User: The target is the MIP18 family-like domain-containing protein from Candidatus Magasanikbacteria.

Target sequence: MKAMAKEQILDRLKNVMDPEVACDIVTMGLVREVNIRDDGSVHIVYTLTSPMCPLGPQIEQDIRSELLSLGIDRVEIELTFDPPWREPEGLRAMMGLSI

Starting minibinder sequence: SPYYEDDPAAYAEARALFRQLTRLLRELQRLRAAGASAAAVERVLREFERIRDRLREHHPEYYESHATLIQIIEDLIEDYVAELLQ

Modelled complex:
């Protein structure tokens, strides 16, 4: 149950875009933790490519909207820069995608 | 974040330059899909280098905080130019 629900949450988070690079936050490696709590609430830990990026509130709003579409309305979202963002495996293939 | 508040005009310029860099990646993708000439792709690389240099010179803190992503984009452009020149 929790493993399948976590996979469903991650699939939905692929609809959340980083608007500066037109690539989803999962492919960008911005999603660090997805924790489903015993009371059914969801805790998301995410990062941004830079602490100077102003898009945190927009990304958080989009995360909440996607999880609401799954019927999850109790969502806690935490931004961290520790550790700093690193290039995830496969990012260059995806950013180069139709190339 | 305190750096957003210290100099909003400088921050806005830095962000605009960075968005131009990411738009050049999308332009590269379109040119590759269209089978564009090496000359067209080299113009994208020259424009990318010009904007990257301006960002680095005028907004070094902003540049350094995004340097990994900027380098990824530059490498993608350079790799495609090299492919076309083979």
């Amino acid at each position: 149950m929790k493993a399948m629900a976590k996979e469903q949450i991650l699939d939905r988070l692929k609809n959340v875009m980083d608007p500066e690079v037109a690539c989803d936050i999962v492919t960008m490696g911005l999603v660090r933790e997805v924790n489903i709590r015993d009371d059914g609430s969801v805790h998301i830990v995410y990062t941004l490519t830079s602490p100077m990026c102003p898009l945190g509130p927009q990304i958080e709003q989009d995360i909440r909207s996607e999880l609401l579409s799954l019927g999850i309305d109790r969502v806690e979202i935490e931004l961290t820069f520790d550790p700093p963002w690193r290039e995830p495996e496969g990012l260059r293939a995806m950013m180069g995608l139709s190339i | 974040s305190p750096y957003y508040e210290d100099d909003p005009a400088a921050y806005a310029e830095a962000r605009a330059l960075f968005r131009q860099l990411t738009r050049l990646l999308r332009e590269l993708q379109r040119l590759r899909a269209a089978g564009a000439s090496a000359a067209a792709v080299e113009r994208v690389l020259r424009e990318f280098e010009r904007i990257r240099d301006r960002l680095r010179e005028h907004h070094p803190e902003y540049y350094e905080s995004h340097a990994t992503l900027i380098q990824i984009i530059e490498d993608l452009i350079e790799d495609y130019v090299a492919e076309l020149l083979q």

Model: All structures and binding effects discussed here are computed, not measured.

User: What happens when the first step mutates the binder's Thr68 to Gln?

Model: Thr68, in helix 3, rests against the target's Trp85. The mutant scores level with the starting design, which remains the incumbent, or best so far. Gln68 keeps that contact and adds a hydrogen bond to the Trp85 backbone, perhaps gaining only enough to offset immobilizing a longer side chain.

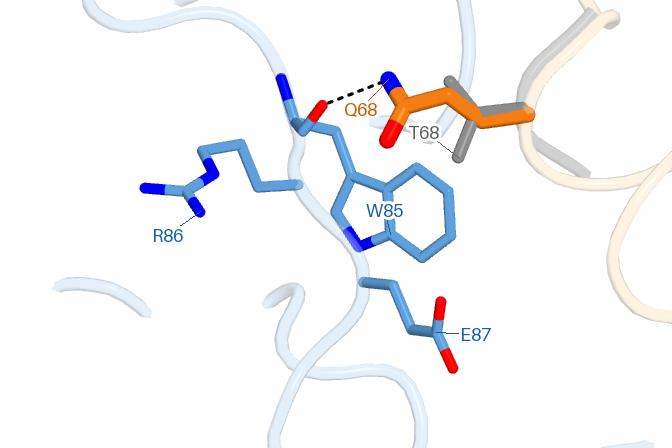
Thr68 to Gln beside target Trp85, Arg86 and Glu87, with the old side chain gray, the new one orange and target residues blue. Throughout, dashed lines are the polar contacts of just the one model drawn; the text goes by what most predictions agree on, which may be fewer bonds.

User: What about Tyr11 to Phe with Tyr80 to Ile?

Model: In helix 1, Tyr11 hydrogen-bonds to the backbone of target Met52 and lies against Pro54. Tyr80, in helix 3, has no lasting target contact. The pair comes out behind in the prediction. Phe11 still meets Pro54 but lacks the hydroxyl for the hydrogen bond, a plausible cost, although Ile80 may contribute without touching the target.

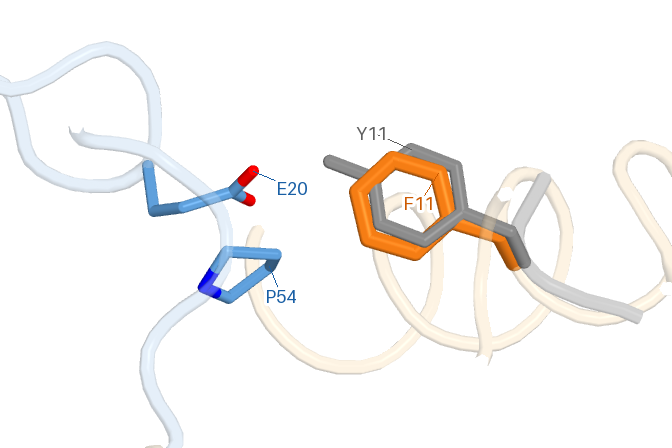
Tyr11 to Phe near target Glu20 and Pro54, with the old binder overlaid on the new pose.

User: And Ile73 to Leu?

Model: Ile73, in helix 3, makes no consistent contact with the target. The mutation is disfavored by the calculation. Leu73 grazes target Met95, and the binder shifts, losing the bonds from its Tyr11 and Arg15 to target Met52 and Glu20. The different branching may alter how the helices pack.

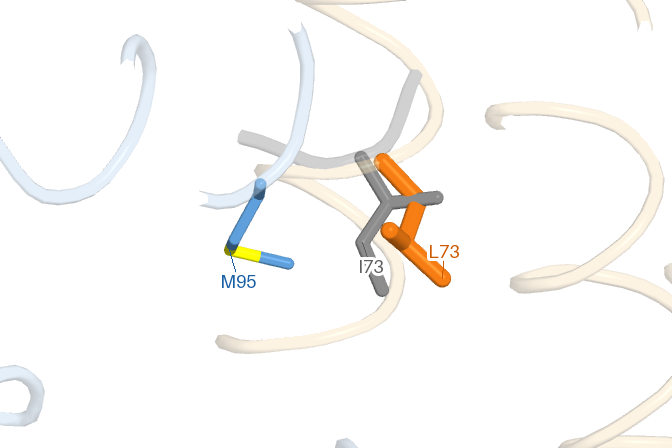
Ile73 to Leu beside target Met95.

User: How do Leu25 to Val, Arg32 to Gln and Leu76 to Ile fare together?

Model: In helix 1, Leu25 brushes target Met95 and Arg32 leans on Ile99. Leu76, in helix 3, sits against target Arg92 and Met95. This variant scores far below the incumbent, and the model cannot place it reliably. Valine and isoleucine branch close to the backbone, which may suit these helices poorly, but no single mutation can be blamed.

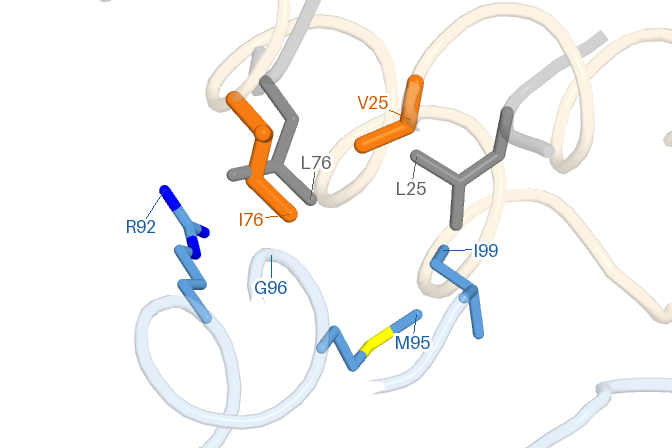
Leu76 to Ile and Leu25 to Val with target Arg92, Met95, Gly96 and Ile99.

User: What does Phe18 to Leu with Arg32 to Leu do?

Model: Both lie in helix 1, Phe18 against target Glu20 and Arg32 against Ile99. The mutant is less likely to bind, by the model. Leu18 still reaches Glu20, but Leu32 has no stable partner, and binder Arg15 loses its salt bridge to Glu20. The smaller side chains may support this helix's placement less well.

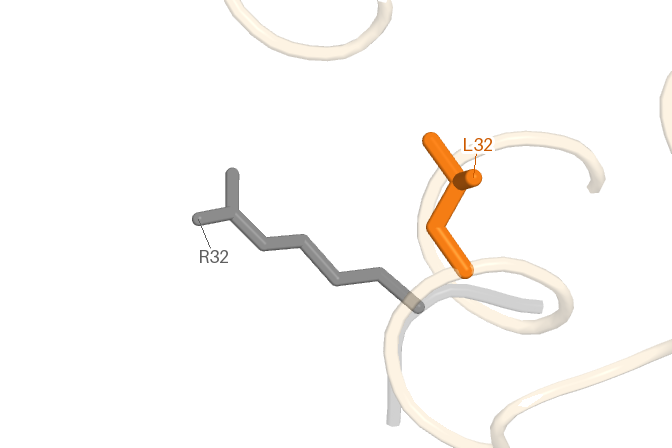
Arg32 to Leu, with the old binder overlaid on the new pose.

User: And Gln29 to Arg?

Model: Gln29, in helix 1, hydrogen-bonds to the backbone of target Met95 and touches Ile99. The calculation favors the mutant, which becomes the incumbent. Arg29 bonds to the backbones of target Val21, Met95 and Ser98. Its reach and hydrogen-bond donors probably let it link the Val21 loop to the target's C-terminal stretch, even as binder Arg15 loses its salt bridge.

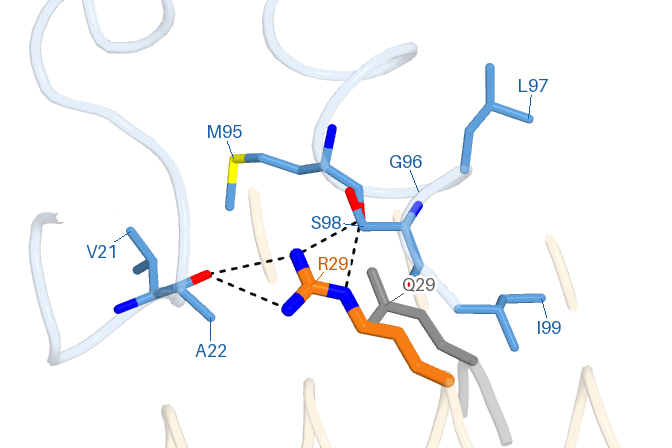
Gln29 to Arg among target Val21, Ala22 and Met95 through Ile99.

User: What follows from Arg26 to Lys with Thr68 to Gln?

Model: Arg26, in helix 1, lightly touches target Pro19 and Glu20, while Thr68 meets Trp85. The prediction is essentially unchanged, so neither mutation is kept. Lys26 loses the light contacts, while Gln68 bonds to the backbones of target Trp85 and Glu87. The effects may be small or may cancel.

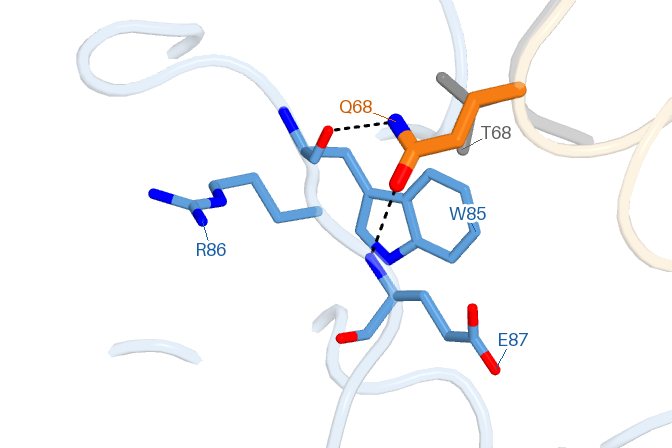
Thr68 to Gln alongside target Trp85, Arg86 and Glu87.

User: How about Phe18 to Glu with His66 to Tyr?

Model: Phe18 lies against target Glu20, and His66, in helix 3, against Ser50 and Met52. The pair is strongly disfavored by the calculation, with no dependable pose to inspect. Glu18 could repel target Glu20, and the larger Tyr66 could crowd the Ser50 loop.

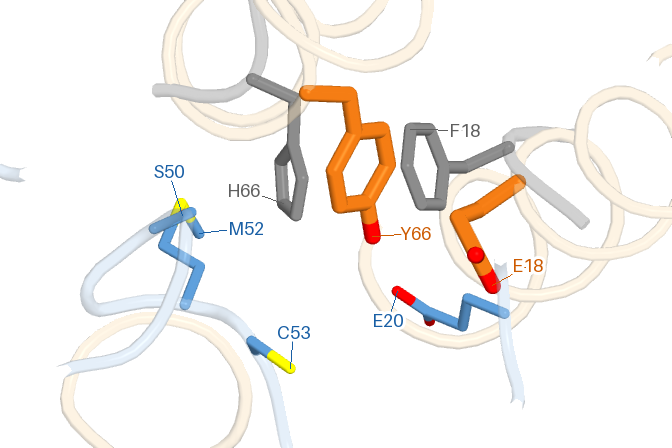
His66 to Tyr and Phe18 to Glu, overlaid on the earlier pose, near target Glu20, Ser50, Met52 and Cys53.

User: And Phe18 to Leu with Leu76 to Phe?

Model: Phe18 contacts target Glu20, and Leu76 fits against Arg92 and Met95. This step comes out far behind in the prediction, and the binder's position is uncertain. An aromatic ring may be too bulky at 76, though Leu18 also appears in an earlier disfavored pair and may share the cost.

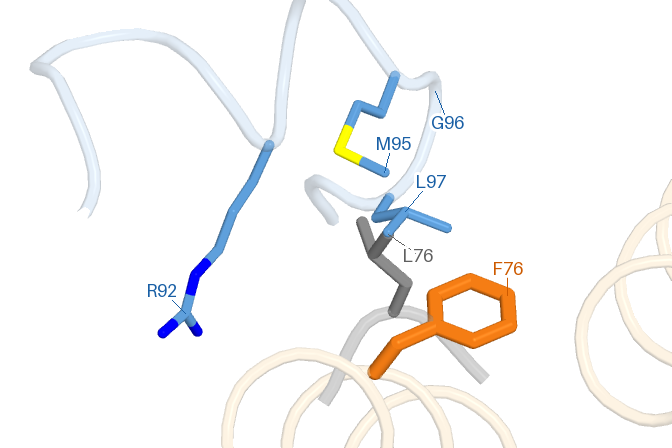
Leu76 to Phe beside target Arg92, Met95, Gly96 and Leu97.

User: What about Glu61 to Arg with Ile72 to Ala?

Model: Both are in helix 3. Glu61 grazes target Met52, while Ile72 nestles among Trp85, Glu87 and Arg92. The variant scores below the incumbent. Arg61 stays peripheral, and Ala72 only skims target Glu87, Arg92 and Met95, so lost hydrophobic packing at 72 is the likelier cause.

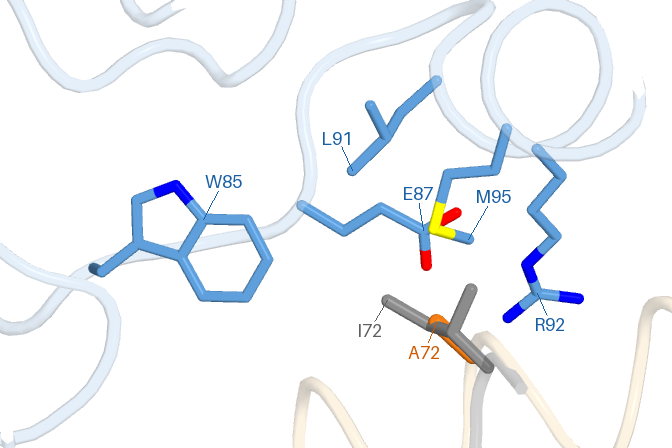
Ile72 to Ala among target Trp85, Glu87, Leu91, Arg92 and Met95.

User: What if a step combines Tyr4 to Ile, Glu61 to Lys and Thr68 to Ser?

Model: Tyr4, in the binder's opening loop, rests on target Met52, which Glu61 brushes, and Thr68 touches Trp85. By the model, this combination is much less likely to bind. Ile4 only grazes target Pro54, Ser68 hardly reaches Trp85, and Lys61 has no steady partner. The pose shifts and Tyr11 loses its bond to Met52, possibly because packing loosens at both sites.

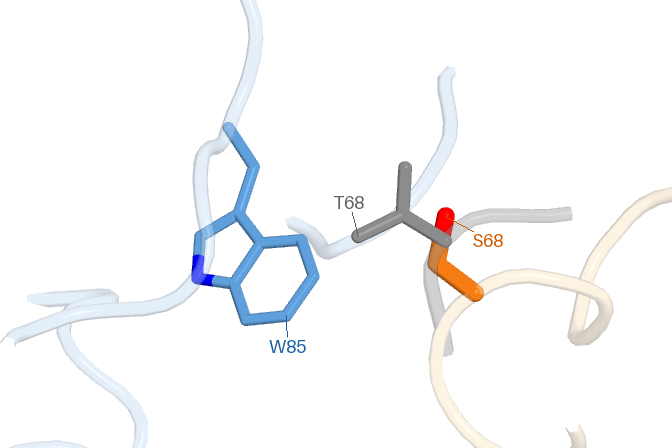
Thr68 to Ser beside target Trp85.

User: And Thr68 to Gln alone, now that Arg29 is present?

Model: Thr68 still lies against target Trp85. The mutant comes out about even in the prediction and is not retained. Gln68 bonds to the backbones of target Trp85 and Glu87, but these bonds may merely replace ones to water.

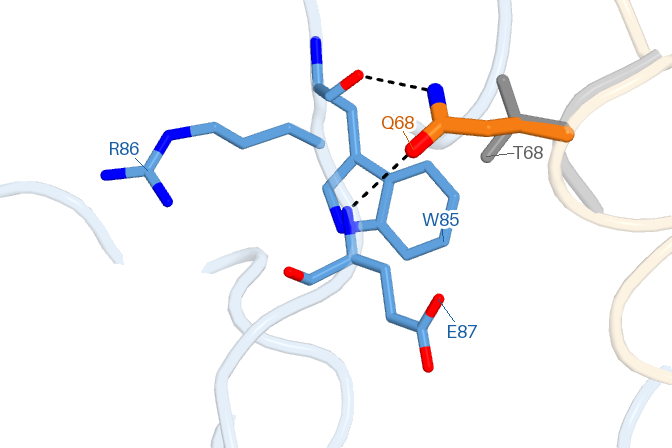
Thr68 to Gln near target Trp85, Arg86 and Glu87.

User: How does Glu61 to Ala with His66 to Gln fare?

Model: Glu61 skims target Met52, and His66 contacts Ser50 and Met52. The pair scores above the incumbent, and both mutations carry forward. Ala61 remains marginal, while Gln66 hydrogen-bonds to target Thr49 and fits against Thr49 and Ser50. Binder Arg15 regains its salt bridge. A flexible amide plausibly suits this hydroxyl-bearing loop, although its effect is not separated from that of Ala61.

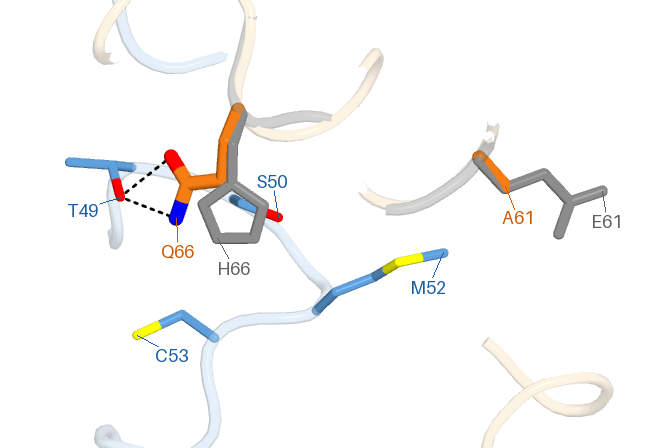
His66 to Gln and Glu61 to Ala with target Thr49, Ser50, Met52 and Cys53.

User: And Leu84 to Ala?

Model: Leu84, late in helix 3, has no sustained target contact. The calculation disfavors the mutation. Ala84 has none either, yet binder Arg29 loses its bond to target Val21, and Gln66 its packing against Thr49. Local contacts do not explain this, so the effect may pass through the binder's fold.

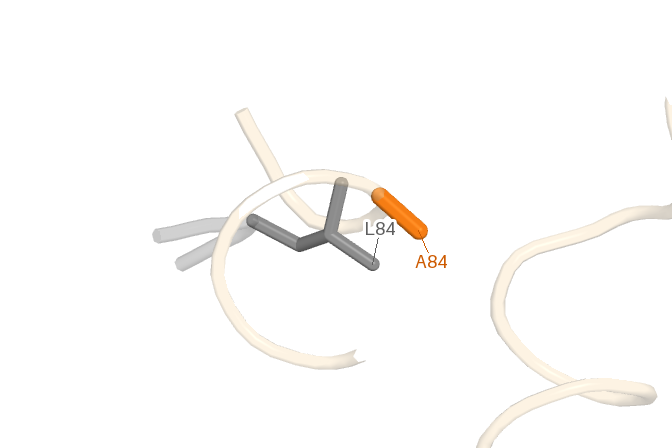
Leu84 to Ala in the binder.

User: What about Arg29 to Tyr with Gln66 to Lys?

Model: Arg29 bonds to the backbone of target Val21, while Gln66 bonds to Thr49 and touches Ser50. The variant falls far behind in the prediction and has no trustworthy placement. Tyrosine probably cannot reproduce arginine's backbone bonding, and lysine puts a charge where a neutral amide fits, so either could be responsible.

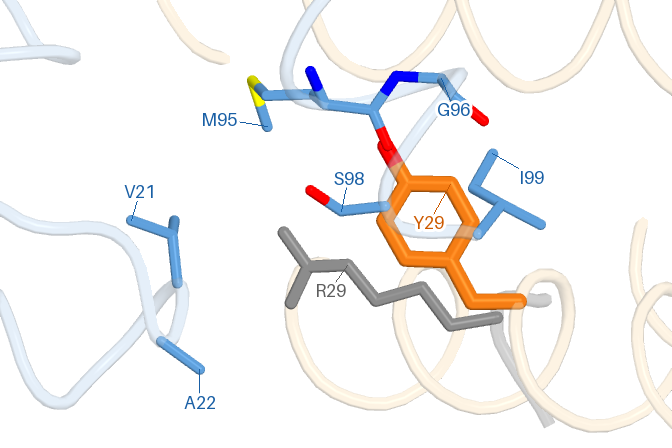
Arg29 to Tyr, overlaid on the earlier pose, near target Val21, Met95 and Ser98.

User: And Leu28 to Phe, Thr68 to Gln and Val81 to Ile?

Model: Leu28 in helix 1 and Val81 in helix 3 lack steady target contacts in the incumbent, while Thr68 meets target Trp85. The combination is more likely to bind, by the model, and becomes the incumbent. Phe28 brushes target Gly96, Ile81 stays off the interface, and Gln68 bonds to the Trp85 and Glu87 backbones. Since Gln68 alone is neutral in earlier steps, the gain may involve the larger hydrophobic residues or the combination. The contacts leave this open.

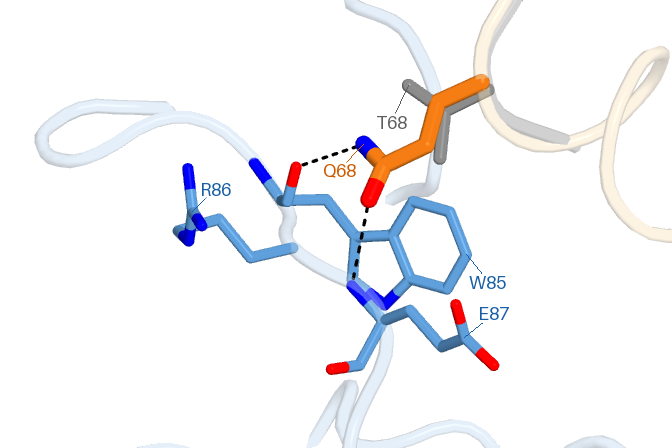
Thr68 to Gln next to target Trp85, Arg86 and Glu87.

User: What comes of Ser65 to Gln, Gln68 to Tyr and Ile72 to Leu?

Model: In helix 3, Ser65 hydrogen-bonds to target Ser50 and touches Met52, Gln68 bonds to the Trp85 and Glu87 backbones, and Ile72 contacts Trp85, Glu87 and Arg92. The mutant scores far below the incumbent. Gln65 loses the Ser50 bond, Tyr68 loses the Trp85 bond, and Leu72 trades Trp85 for target Met95. Binder Gln66 also loses its Thr49 bond, suggesting that the reshaped helix face fits poorly.

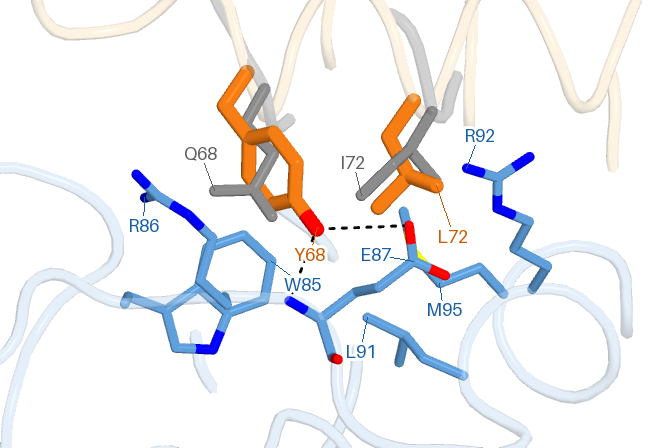
Ile72 to Leu and Gln68 to Tyr among target Trp85, Arg86, Glu87, Arg92 and Met95.

User: How about Arg19 to Asn, Gln66 to Ile and Ile72 to Ser?

Model: Arg19, in helix 1, lies against target Glu20. Gln66 engages target Thr49 and Ser50, and Ile72 meets Trp85, Glu87 and Arg92. The calculation strongly disfavors this set and yields no reliable arrangement. Removing a positive charge near Glu20, an amide near Thr49 and hydrophobic bulk near Trp85 could each contribute.

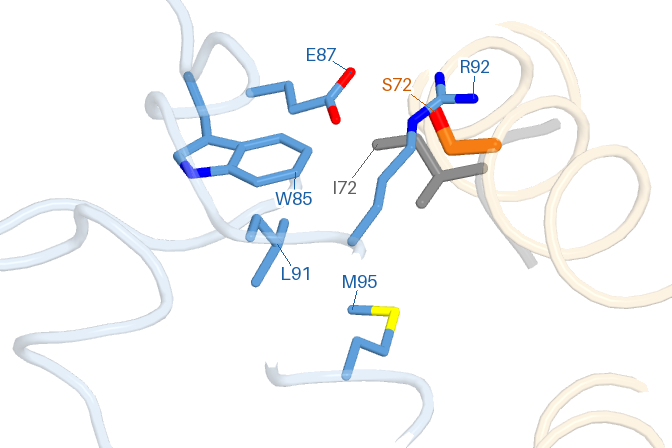
Ile72 to Ser, overlaid on the earlier pose, near target Trp85, Glu87, Leu91, Arg92 and Met95.

User: Which design is best overall?

Model: It is the incumbent carrying Leu28 to Phe, Gln29 to Arg, Glu61 to Ala, His66 to Gln, Thr68 to Gln and Val81 to Ile. It comes out far ahead of the start in the prediction, with a confidently modelled interface.

Its sequence: SPYYEDDPAAYAEARALFRQLTRLLREFRRLRAAGASAAAVERVLREFERIRDRLREHHPAYYESQAQLIQIIEDLIEDYIAELLQ

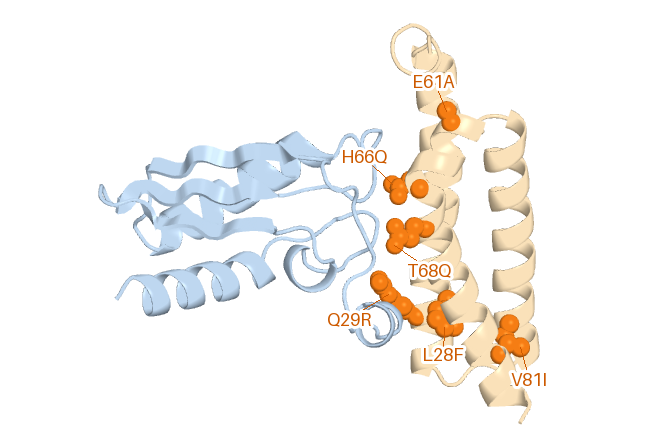
The whole final complex, with the target pale blue, the binder pale orange and side chains that differ from the start as orange spheres.

User: What does this target want from a binder?

Model: The predictions favor hydrogen bonds to the target's loops around closely fitted hydrophobic packing. The clearest case is arginine at binder position 29, reaching the backbones of target Val21 and Met95, the only gain traced to a single mutation.

The other interface preferences are inferred from combined mutations and modelled contacts. On helix 3, they are small, polar Ser65 and neutral Gln66 facing target Ser50 and Thr49, with aliphatic Leu69, Ile72 and Leu76 covering target Trp85, Arg92 and Met95. Binder Asp75 pairs with Arg92, and position 68 accepts threonine or glutamine. Binder tyrosines 3, 4, 11 and 62 surround target Met52, with Tyr11 supplying a hydrogen bond, while binder Arg15 and Arg19 complement the target's acidic Glu20.

The predictions tend to disfavor variants that shrink Ile72, reshape Leu76, replace Phe18, remove Tyr11's hydroxyl, or put tyrosine, lysine or isoleucine at 66. They also favor keeping Ile73 and Leu84, where single mutations lower predicted binding even though neither residue steadily touches the target.